# A minibinder against the Cohnella RelE toxin

The starting design is a helical minibinder that lies against RelE, the mRNA-degrading endonuclease of a Cohnella RelBE toxin-antitoxin system. All structures and effects on binding come from computational prediction, and none is measured.

Target: MYSVRFSSKRVEKEVKCLEKKDRVIAEAVFEELMKEPRPAKYQYEQLLCNSVVKKLKAGRVRIFYMINENLKEIVVGRVCYRTSNTYQCEPSSWFRGVVA

Starting design: MKTEEEIMEEASRELLRIAKAKGPNAKAEARRVLRKAARENREIGVTGPPGLDSDYLEDHFGLSEKEVKRLFNQ

The two are predicted to dock like this:
């Protein structure tokens, strides 16, 4: 089983800013990631610019995370709704200070 | 012989280059890159969706999820 943590308190705020129904979806995603870091239940993708960053689509919600296989840890770096500006902020900045 | 990881990394690099160039034929060029990657995957026995950021492909190339899935399901 994997542990799930946020890369920073910013991510905690991002989850809290979701509408309640979408927060429930995000929490269900986190629970699923603990069981299976590459879930078939959700649309699981990778970023073009950084294949280490995984993207999961759950309804309107997008969850960006990294998988640390050695530590059996999921680090969630961003939670948001769909945006056309995703790559304008360097995805590596979402994980600043996280050791792979 | 390339692995799936190598095939998809090469495709990703080409797609990013095409999007950055913002040329008038970007959609057609992106389709060609994806068709090539799909063919290379099939040659090594890999089938199914490519696992690439579908929002990015739609926003930068106008390629829908369904279109991309069709390219990889042949």
């Amino acid at each position: 089983m994997y542990s799930v943590r946020f890369s920073s308190k910013r991510v905690e705020k991002e989850v809290k800013c979701l509408e309640k129904k979408d927060r429930v979806i995000a929490e269900a995603v986190f629970e699923e990631l603990m069981k299976e870091p590459r879930p078939a239940k959700y649309q699981y993708e990778q970023l073009l610019c950084n294949s280490v960053v995984k993207k999961l689509k759950a309804g309107r919600v997008r969850i960006f995370y990294m998988i640390n296989e050695n530590l059996k840890e999921i680090v969630v770096g961003r939670v948001c709704y769909r945006t056309s500006n995703t790559y304008q902020c360097e995805p590596s900045s979402w994980f600043r200070g996280v050791v792979a | 012989m390339k692995t799936e990881e190598e095939i998809m990394e090469e495709a990703s690099r080409e797609l990013l280059r095409i999007a950055k160039a913002k040329g008038p034929n970007a959609k057609a060029e992106a389709r060609r890159v994806l068709r090539k990657a799909a063919r290379e995957n099939r040659e090594i026995g890999v089938t199914g969706p490519p696992g690439l950021d579908s929002d990015y492909l739609e926003d930068h190339f106008g390629l829908s999820e369904k279109e991309v899935k069709r390219l990889f399901n042949q």

Residues below are the binder's unless attributed to the target. In helix 1, Ser12, Leu15 and Leu16 rest on the target's Leu48, and Glu9 hydrogen-bonds to its Ser51. Loop residues Gly51 and Asp53 pair backbone to backbone with the target's strand at Gln46. In helix 3, Asp55 forms salt bridges with the target's Lys55, Lys57, Arg62 and Arg82, while Glu58 and Asp59 also reach that last arginine.

## Step 1: glutamate in place of Asp55, isoleucine in place of Glu65

Against the starting design, this variant is predicted to bind tighter. Glu55 keeps three salt bridges but only packs against the target's Lys57. In helix 4, Ile65 gives up bonds to the target's Gln43 and Lys57 but removes a negative charge near its Glu45, which may help. Both mutations are carried forward.

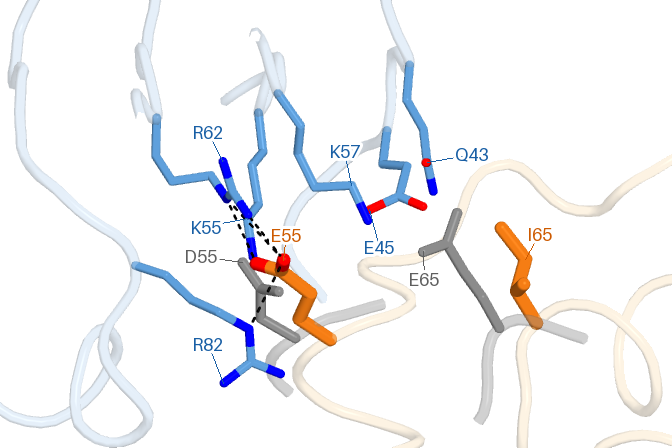
Glu55 and Ile65 with the target's Gln43, Glu45, Lys55, Lys57, Arg62 and Arg82, with old side chains gray, new ones orange and target residues blue. The close-ups each come from a single predicted structure, whose polar contacts are dashed; a bond that most other predictions lack is treated as absent in the text.

## Step 2: phenylalanine in place of Leu52, methionine in place of Leu57

These mutations impair predicted binding. Leu52 lies against the target's Gln46, whereas Phe52 turns to its Leu48, which Met57 also reaches. The extra hydrophobic contact may not repay the loss along the strand, and the running best stands.

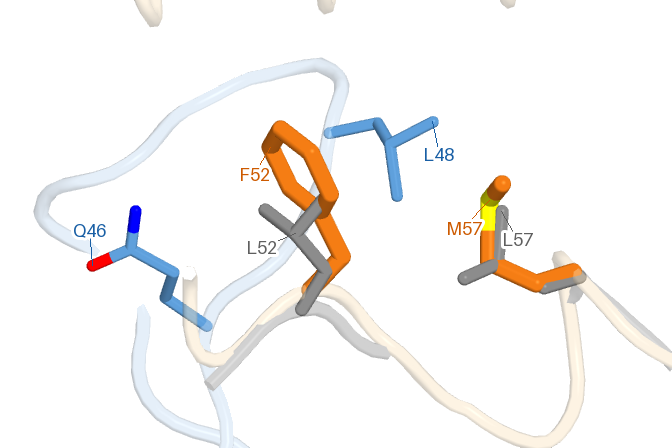
Phe52 and Met57 with the target's Gln46 and Leu48.

## Step 3: methionine in place of Leu52, glutamate in place of Asp53, threonine in place of Ser54, aspartate in place of Glu55

With these mutations, predicted affinity falls sharply, and no reliable pose emerges. Asp53 bridges to the target's Lys55 and hydrogen-bonds to its Tyr87, a fit that a longer side chain could upset. With four neighbors changed, the cause remains open.

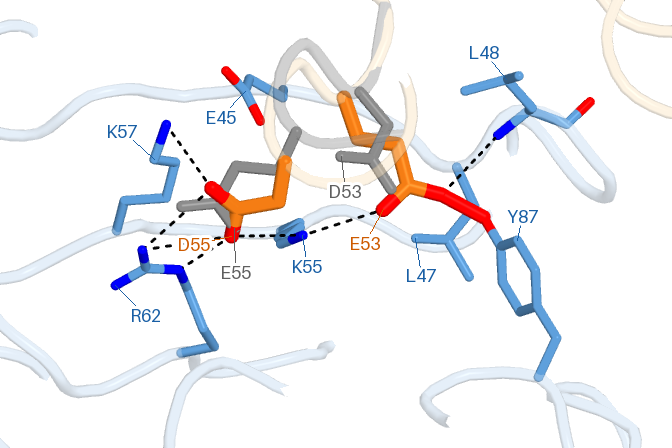
Glu53 and Asp55 with the target's Glu45, Lys55, Lys57, Arg62 and Tyr87.

## Step 4: valine in place of Leu16, threonine in place of Gly51

Compared with the running best, this variant's modelled binding is far worse, and its placement is uncertain. Valine may be too short to cover the target's Leu48, Cys49 and Tyr87 as Leu16 does. Threonine may also constrain the loop where glycine pairs with the strand.

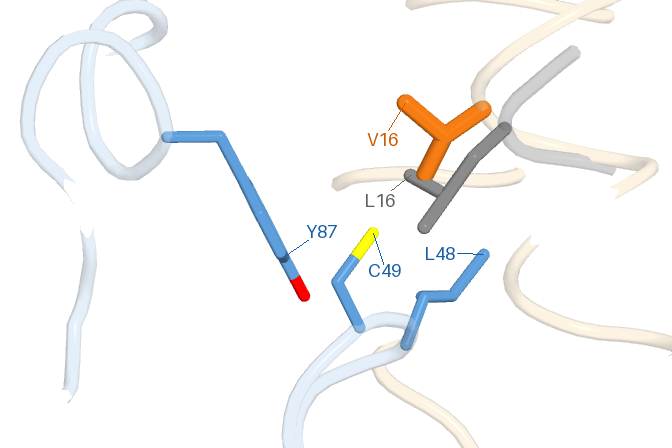
Val16 with the target's Leu48, Cys49 and Tyr87.

## Step 5: methionine in place of Leu15, methionine in place of Glu55

This variant is expected to bind much more weakly, and it has no dependable pose. Met55 cannot form the glutamate's salt bridges to the target's Lys55, Arg62 and Arg82. That seems a likelier cause than the milder swap at Leu15.

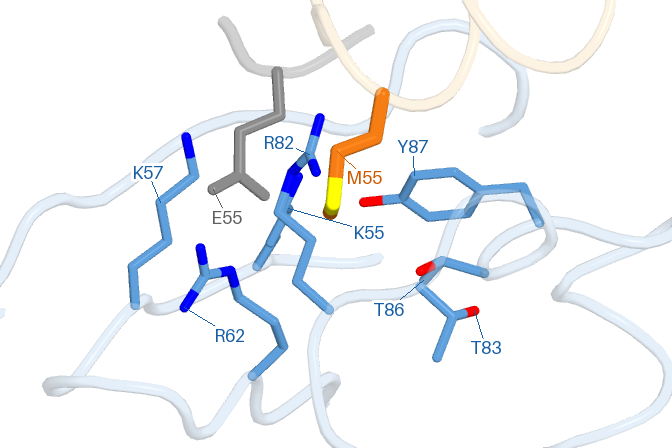
Met55 with the target's Lys55, Lys57, Arg62 and Arg82.

## Step 6: leucine in place of Ser12, arginine in place of Gly51, tyrosine in place of Asp53, isoleucine in place of Glu55

Against the running best, predicted binding is far weaker, with no trustworthy pose. Two acids facing the target's basic patch disappear and a positive charge arrives, which plausibly undermines the electrostatic match.

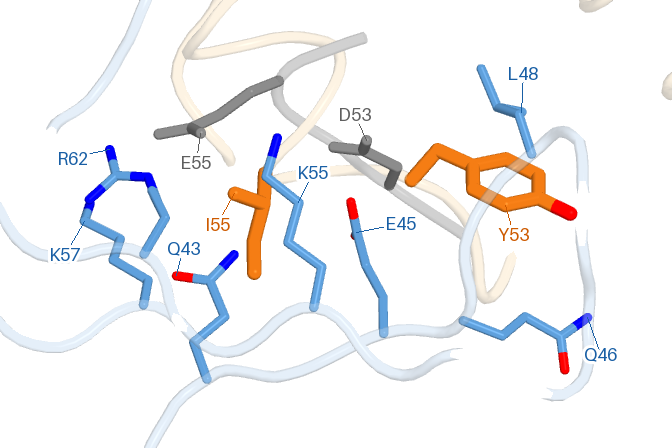
Ile55 and Tyr53 with the target's Glu45, Gln46, Lys55, Lys57 and Arg62.

## Step 7: lysine in place of Gly51, tyrosine in place of Asp59

This pair greatly impairs modelled binding and leaves the placement unresolved. Tyrosine cannot replace Asp59's salt bridge to the target's Arg82, and the loop again loses its glycine. Either could be responsible.

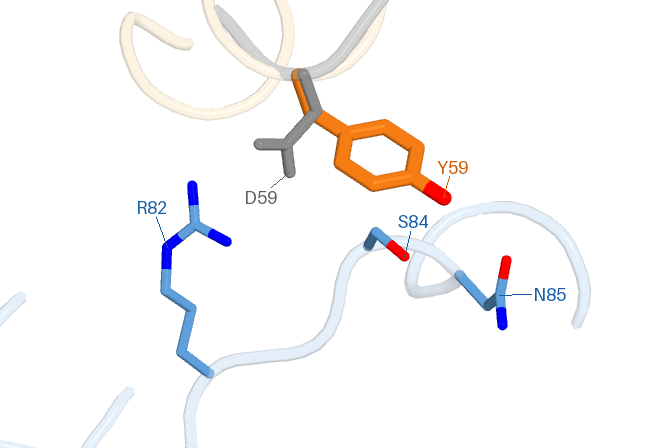
Tyr59, laid onto the earlier design's pose, with the target's Arg82, Ser84 and Asn85.

## Step 8: arginine in place of Gly48, isoleucine in place of Pro50, aspartate in place of Glu55, asparagine in place of Lys69

With these mutations, predicted affinity rises. Asp55 again bridges to all four basic residues of the target, including Lys57. Glu58 regains the target's Arg82, and Met8 and Ile65 settle against its Gln46 and Gln43. The other three new residues make no lasting contact, though they may act indirectly. All four are carried forward.

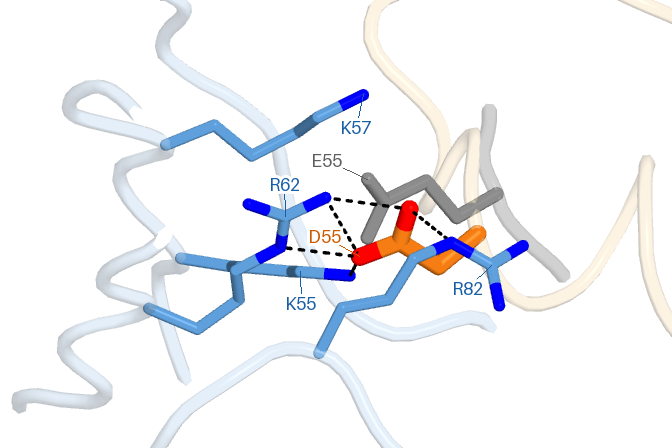
Asp55 with the target's Lys55, Lys57, Arg62 and Arg82.

## Step 9: arginine in place of Ser12, glutamate in place of Asp55, lysine in place of Leu57, lysine in place of Glu58

This variant's computed binding is judged far worse than the running best's, and no firm pose is found. Glu55 is tolerated in step 1, so suspicion falls on the three added positive charges. Lys58 in particular replaces a salt-bridge partner of the target's Arg82 with a like charge.

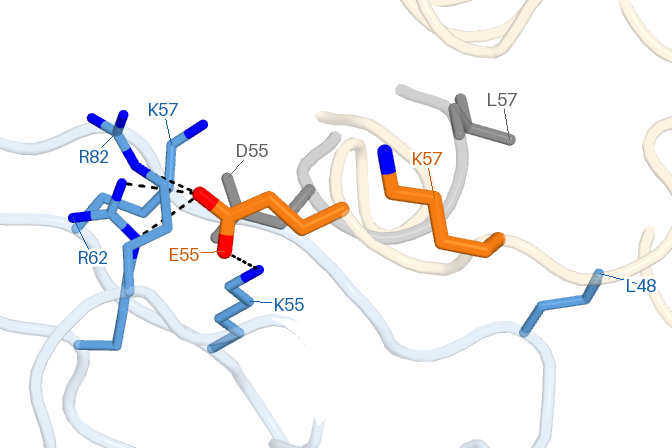
Glu55 and Lys57 with the target's Leu48, Lys55, Lys57, Arg62 and Arg82.

## Step 10: threonine in place of Ser54, glutamate in place of Ile65

This variant is expected to bind better. Thr54 keeps serine's hydrogen bonds to the target's Glu45 and Lys57, loses the one to its Gln43, and adds packing on that glutamate. Glu65 restores a salt bridge to the target's Lys57, and Ile50 now rests on its Tyr44 and Glu45. Both mutations are kept, although their shares cannot be separated.

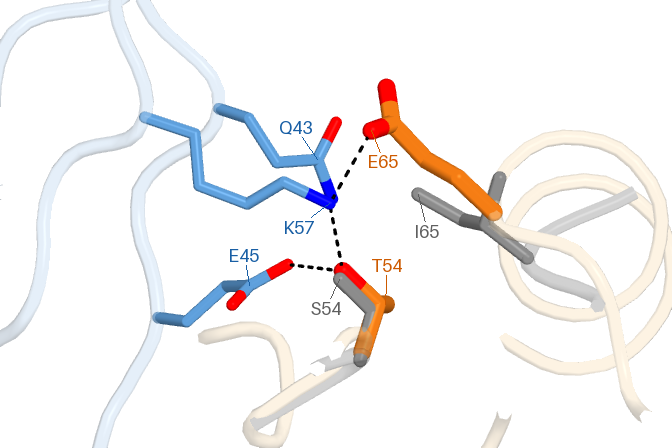
Thr54 and Glu65 with the target's Gln43, Glu45 and Lys57.

## Step 11: arginine in place of Met8, glutamine in place of Gly51

Against the running best, this variant is predicted to bind far more weakly. Gly51 by now pairs with the target's backbone at both Tyr44 and Gln46, whereas Gln51 keeps only the latter bond. Arg8 gains packing on the target's Gln46, but Ile50 leaves its Tyr44 and Glu9 leaves its Ser51. A side chain at 51 may disturb the strand pairing.

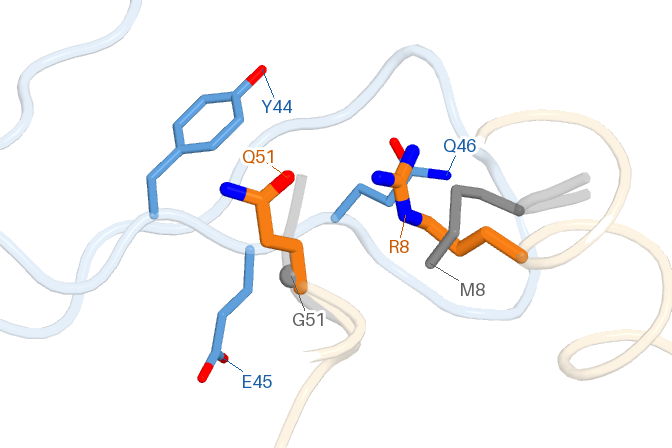
Gln51 and Arg8 with the target's Tyr44, Glu45 and Gln46.

## Step 12: asparagine in place of Ser12, serine in place of Thr54, proline in place of Asp59, lysine in place of Asn69

These mutations severely impair predicted binding. Pro59 loses the salt bridge to the target's Arg82 and may distort helix 3. Ser54 gives up packing on the target's Glu45, and Lys69 lacks the hydrogen bond that Asn69 has come to make with its Gln43. A new bond from Asn12 to the backbone of the target's Leu47 apparently cannot compensate.

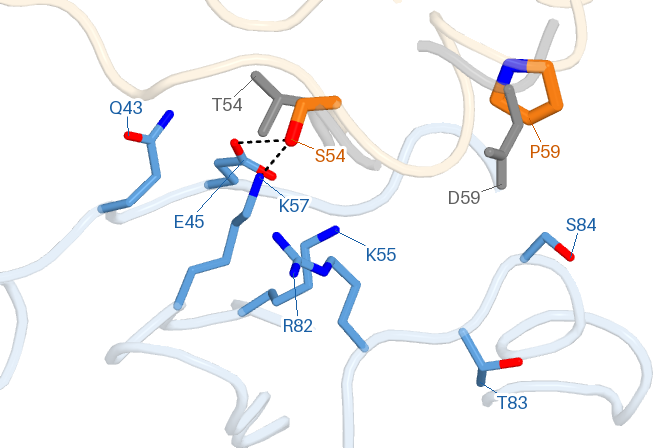
Ser54 and Pro59 with the target's Gln43, Glu45, Lys57 and Arg82.

## Step 13: tyrosine in place of Ser12, phenylalanine in place of Ile50, tyrosine in place of Asp53, serine in place of Asp59

With this set, modelled affinity drops steeply and the pose becomes unreliable. Three aromatic rings may crowd the target's strand and its Leu48. The acids that bridge to its Lys55 and Arg82 from positions 53 and 59 are also gone.

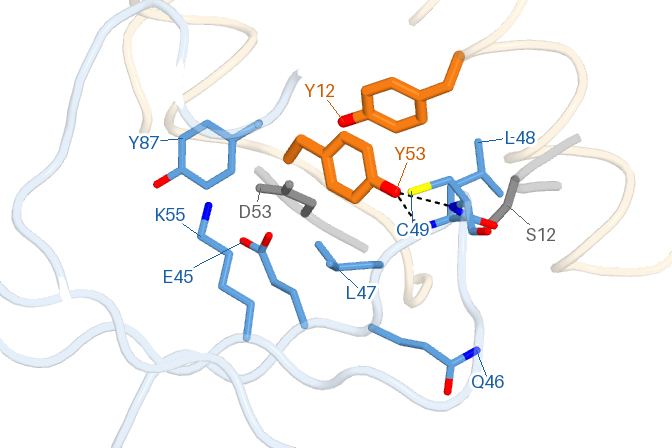
Tyr53 and Tyr12 with the target's Gln46, Leu47, Leu48, Lys55 and Tyr87.

## Step 14: tyrosine in place of Leu57, aspartate in place of Asn69

Set beside the running best, this variant is predicted to bind far worse. Tyr57, like leucine, only grazes the target's Leu48, and Asp69 loses the bond to its Gln43. Glu9 and Leu16 lose the target's Ser51 and Tyr87, while the loop gains polar contacts. These mixed changes do not readily explain so large a drop.

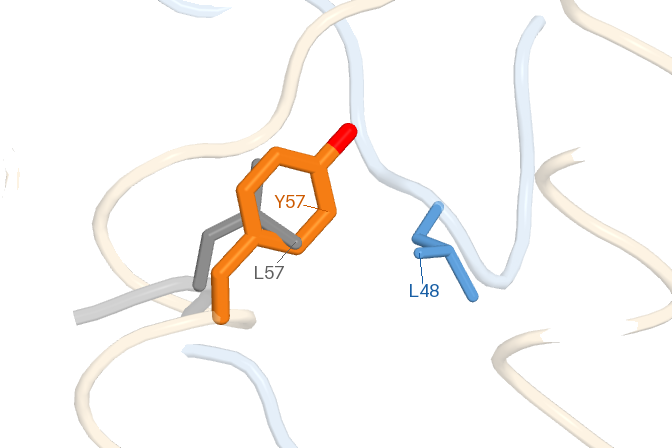
Tyr57 with the target's Leu48.

## Step 15: glutamine in place of Arg48, glutamine in place of Asp53

This variant is expected to bind much less well. Gln53 keeps the backbone pairing and bonds to the backbone of the target's Leu48, but loses the links to its Lys55 and Tyr87. Position 48 makes no persistent contact either way, so losing Asp53 is the likelier cause, even though that removes a like charge near the target's Glu45.

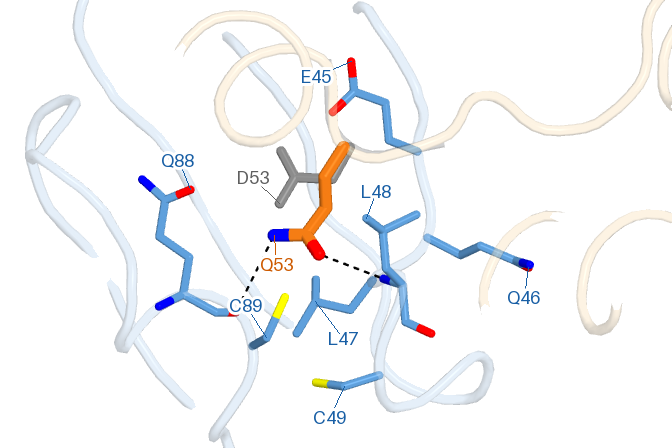
Gln53 with the target's Glu45, Gln46, Leu47 and Leu48.

## Step 16: aspartate in place of Glu9, alanine in place of Leu52, glutamate in place of Asp53, glutamine in place of Glu65

Against the running best, computed binding is far weaker. Glu53 keeps the salt bridge to the target's Lys55 but misses its Tyr87. Ala52 and Asp9 lose packing on the target's Gln46 and Ser51, and Gln65 trades a salt bridge to its Lys57 for hydrogen bonds. Several small losses may add up.

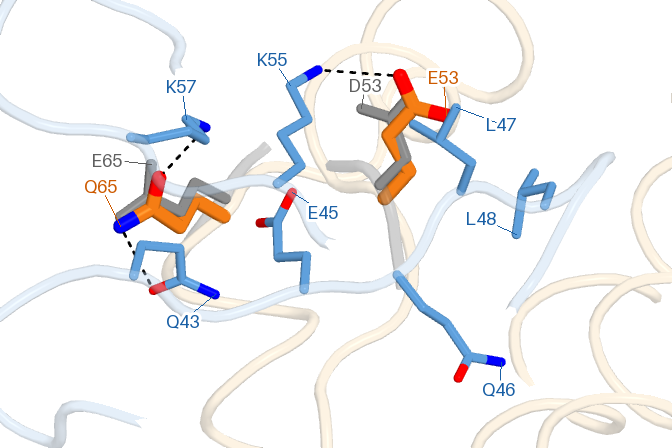
Glu53 and Gln65 with the target's Gln43, Gln46, Leu47, Lys55 and Lys57.

## Step 17: tyrosine in place of Thr54, leucine in place of Glu65

This pair greatly weakens predicted binding and yields no credible pose. Tyrosine is probably too large for the spot where threonine bonds to the target's Glu45 and Lys57. Leu65 forfeits a salt bridge, but isoleucine is tolerated there earlier.

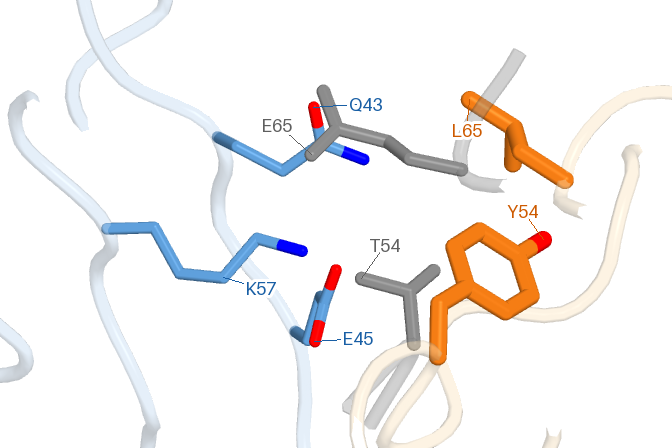
Tyr54 and Leu65 with the target's Gln43, Glu45 and Lys57.

## Step 18: lysine in place of Glu9, glycine in place of Arg48, leucine in place of Gly51, glutamate in place of Asp59

With these mutations, predicted affinity falls a long way, and the binder cannot be placed with confidence. Leu51 may disrupt the backbone pairing, while Lys9 reverses the charge beside the target's Ser51. Neither is isolated.

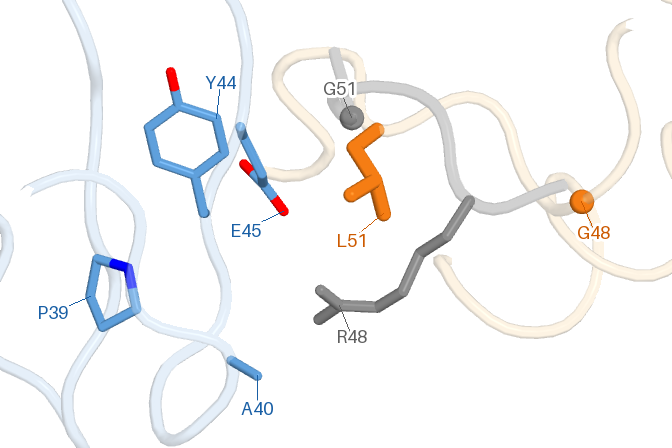
Leu51 and Gly48 with the target's Pro39, Ala40, Tyr44 and Glu45.

## The final design

The best design is that of step 10, which has a confidently modelled interface and far better predicted binding than the start. It differs from the start at Arg48, Ile50, Thr54 and Asn69.

Final design: MKTEEEIMEEASRELLRIAKAKGPNAKAEARRVLRKAARENREIGVTRPIGLDTDYLEDHFGLSEKEVNRLFNQ

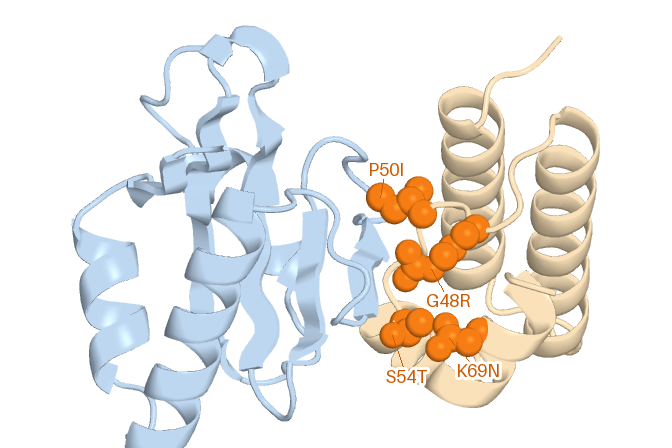
The final complex, with the target pale blue, the binder pale orange and side chains that differ from the start as orange spheres.

## What the target wants

The predictions favor a loop that pairs with the target's strand at Tyr44 and Gln46, with Gly51 flanked by aliphatic Ile50 and Leu52. They also favor acids facing its Lys55, Lys57, Arg62 and Arg82: aspartate at 53, aspartate or glutamate at 55, and support from Glu58, Asp59 and Glu65. A small hydroxyl side chain suits 54, and Asn69 offers a hydrogen bond to the target's Gln43. Ser12, Leu15, Leu16 and Tyr56 cover its hydrophobic Leu48.

The predictions argue against replacing Gly51 or Asp53, neutralizing 55, adding bulk at 54, or bringing positive charge toward the basic patch. Every step combines mutations, so these preferences are inferences, best supported at 51 and 53, where every variant with a replacement fares far worse.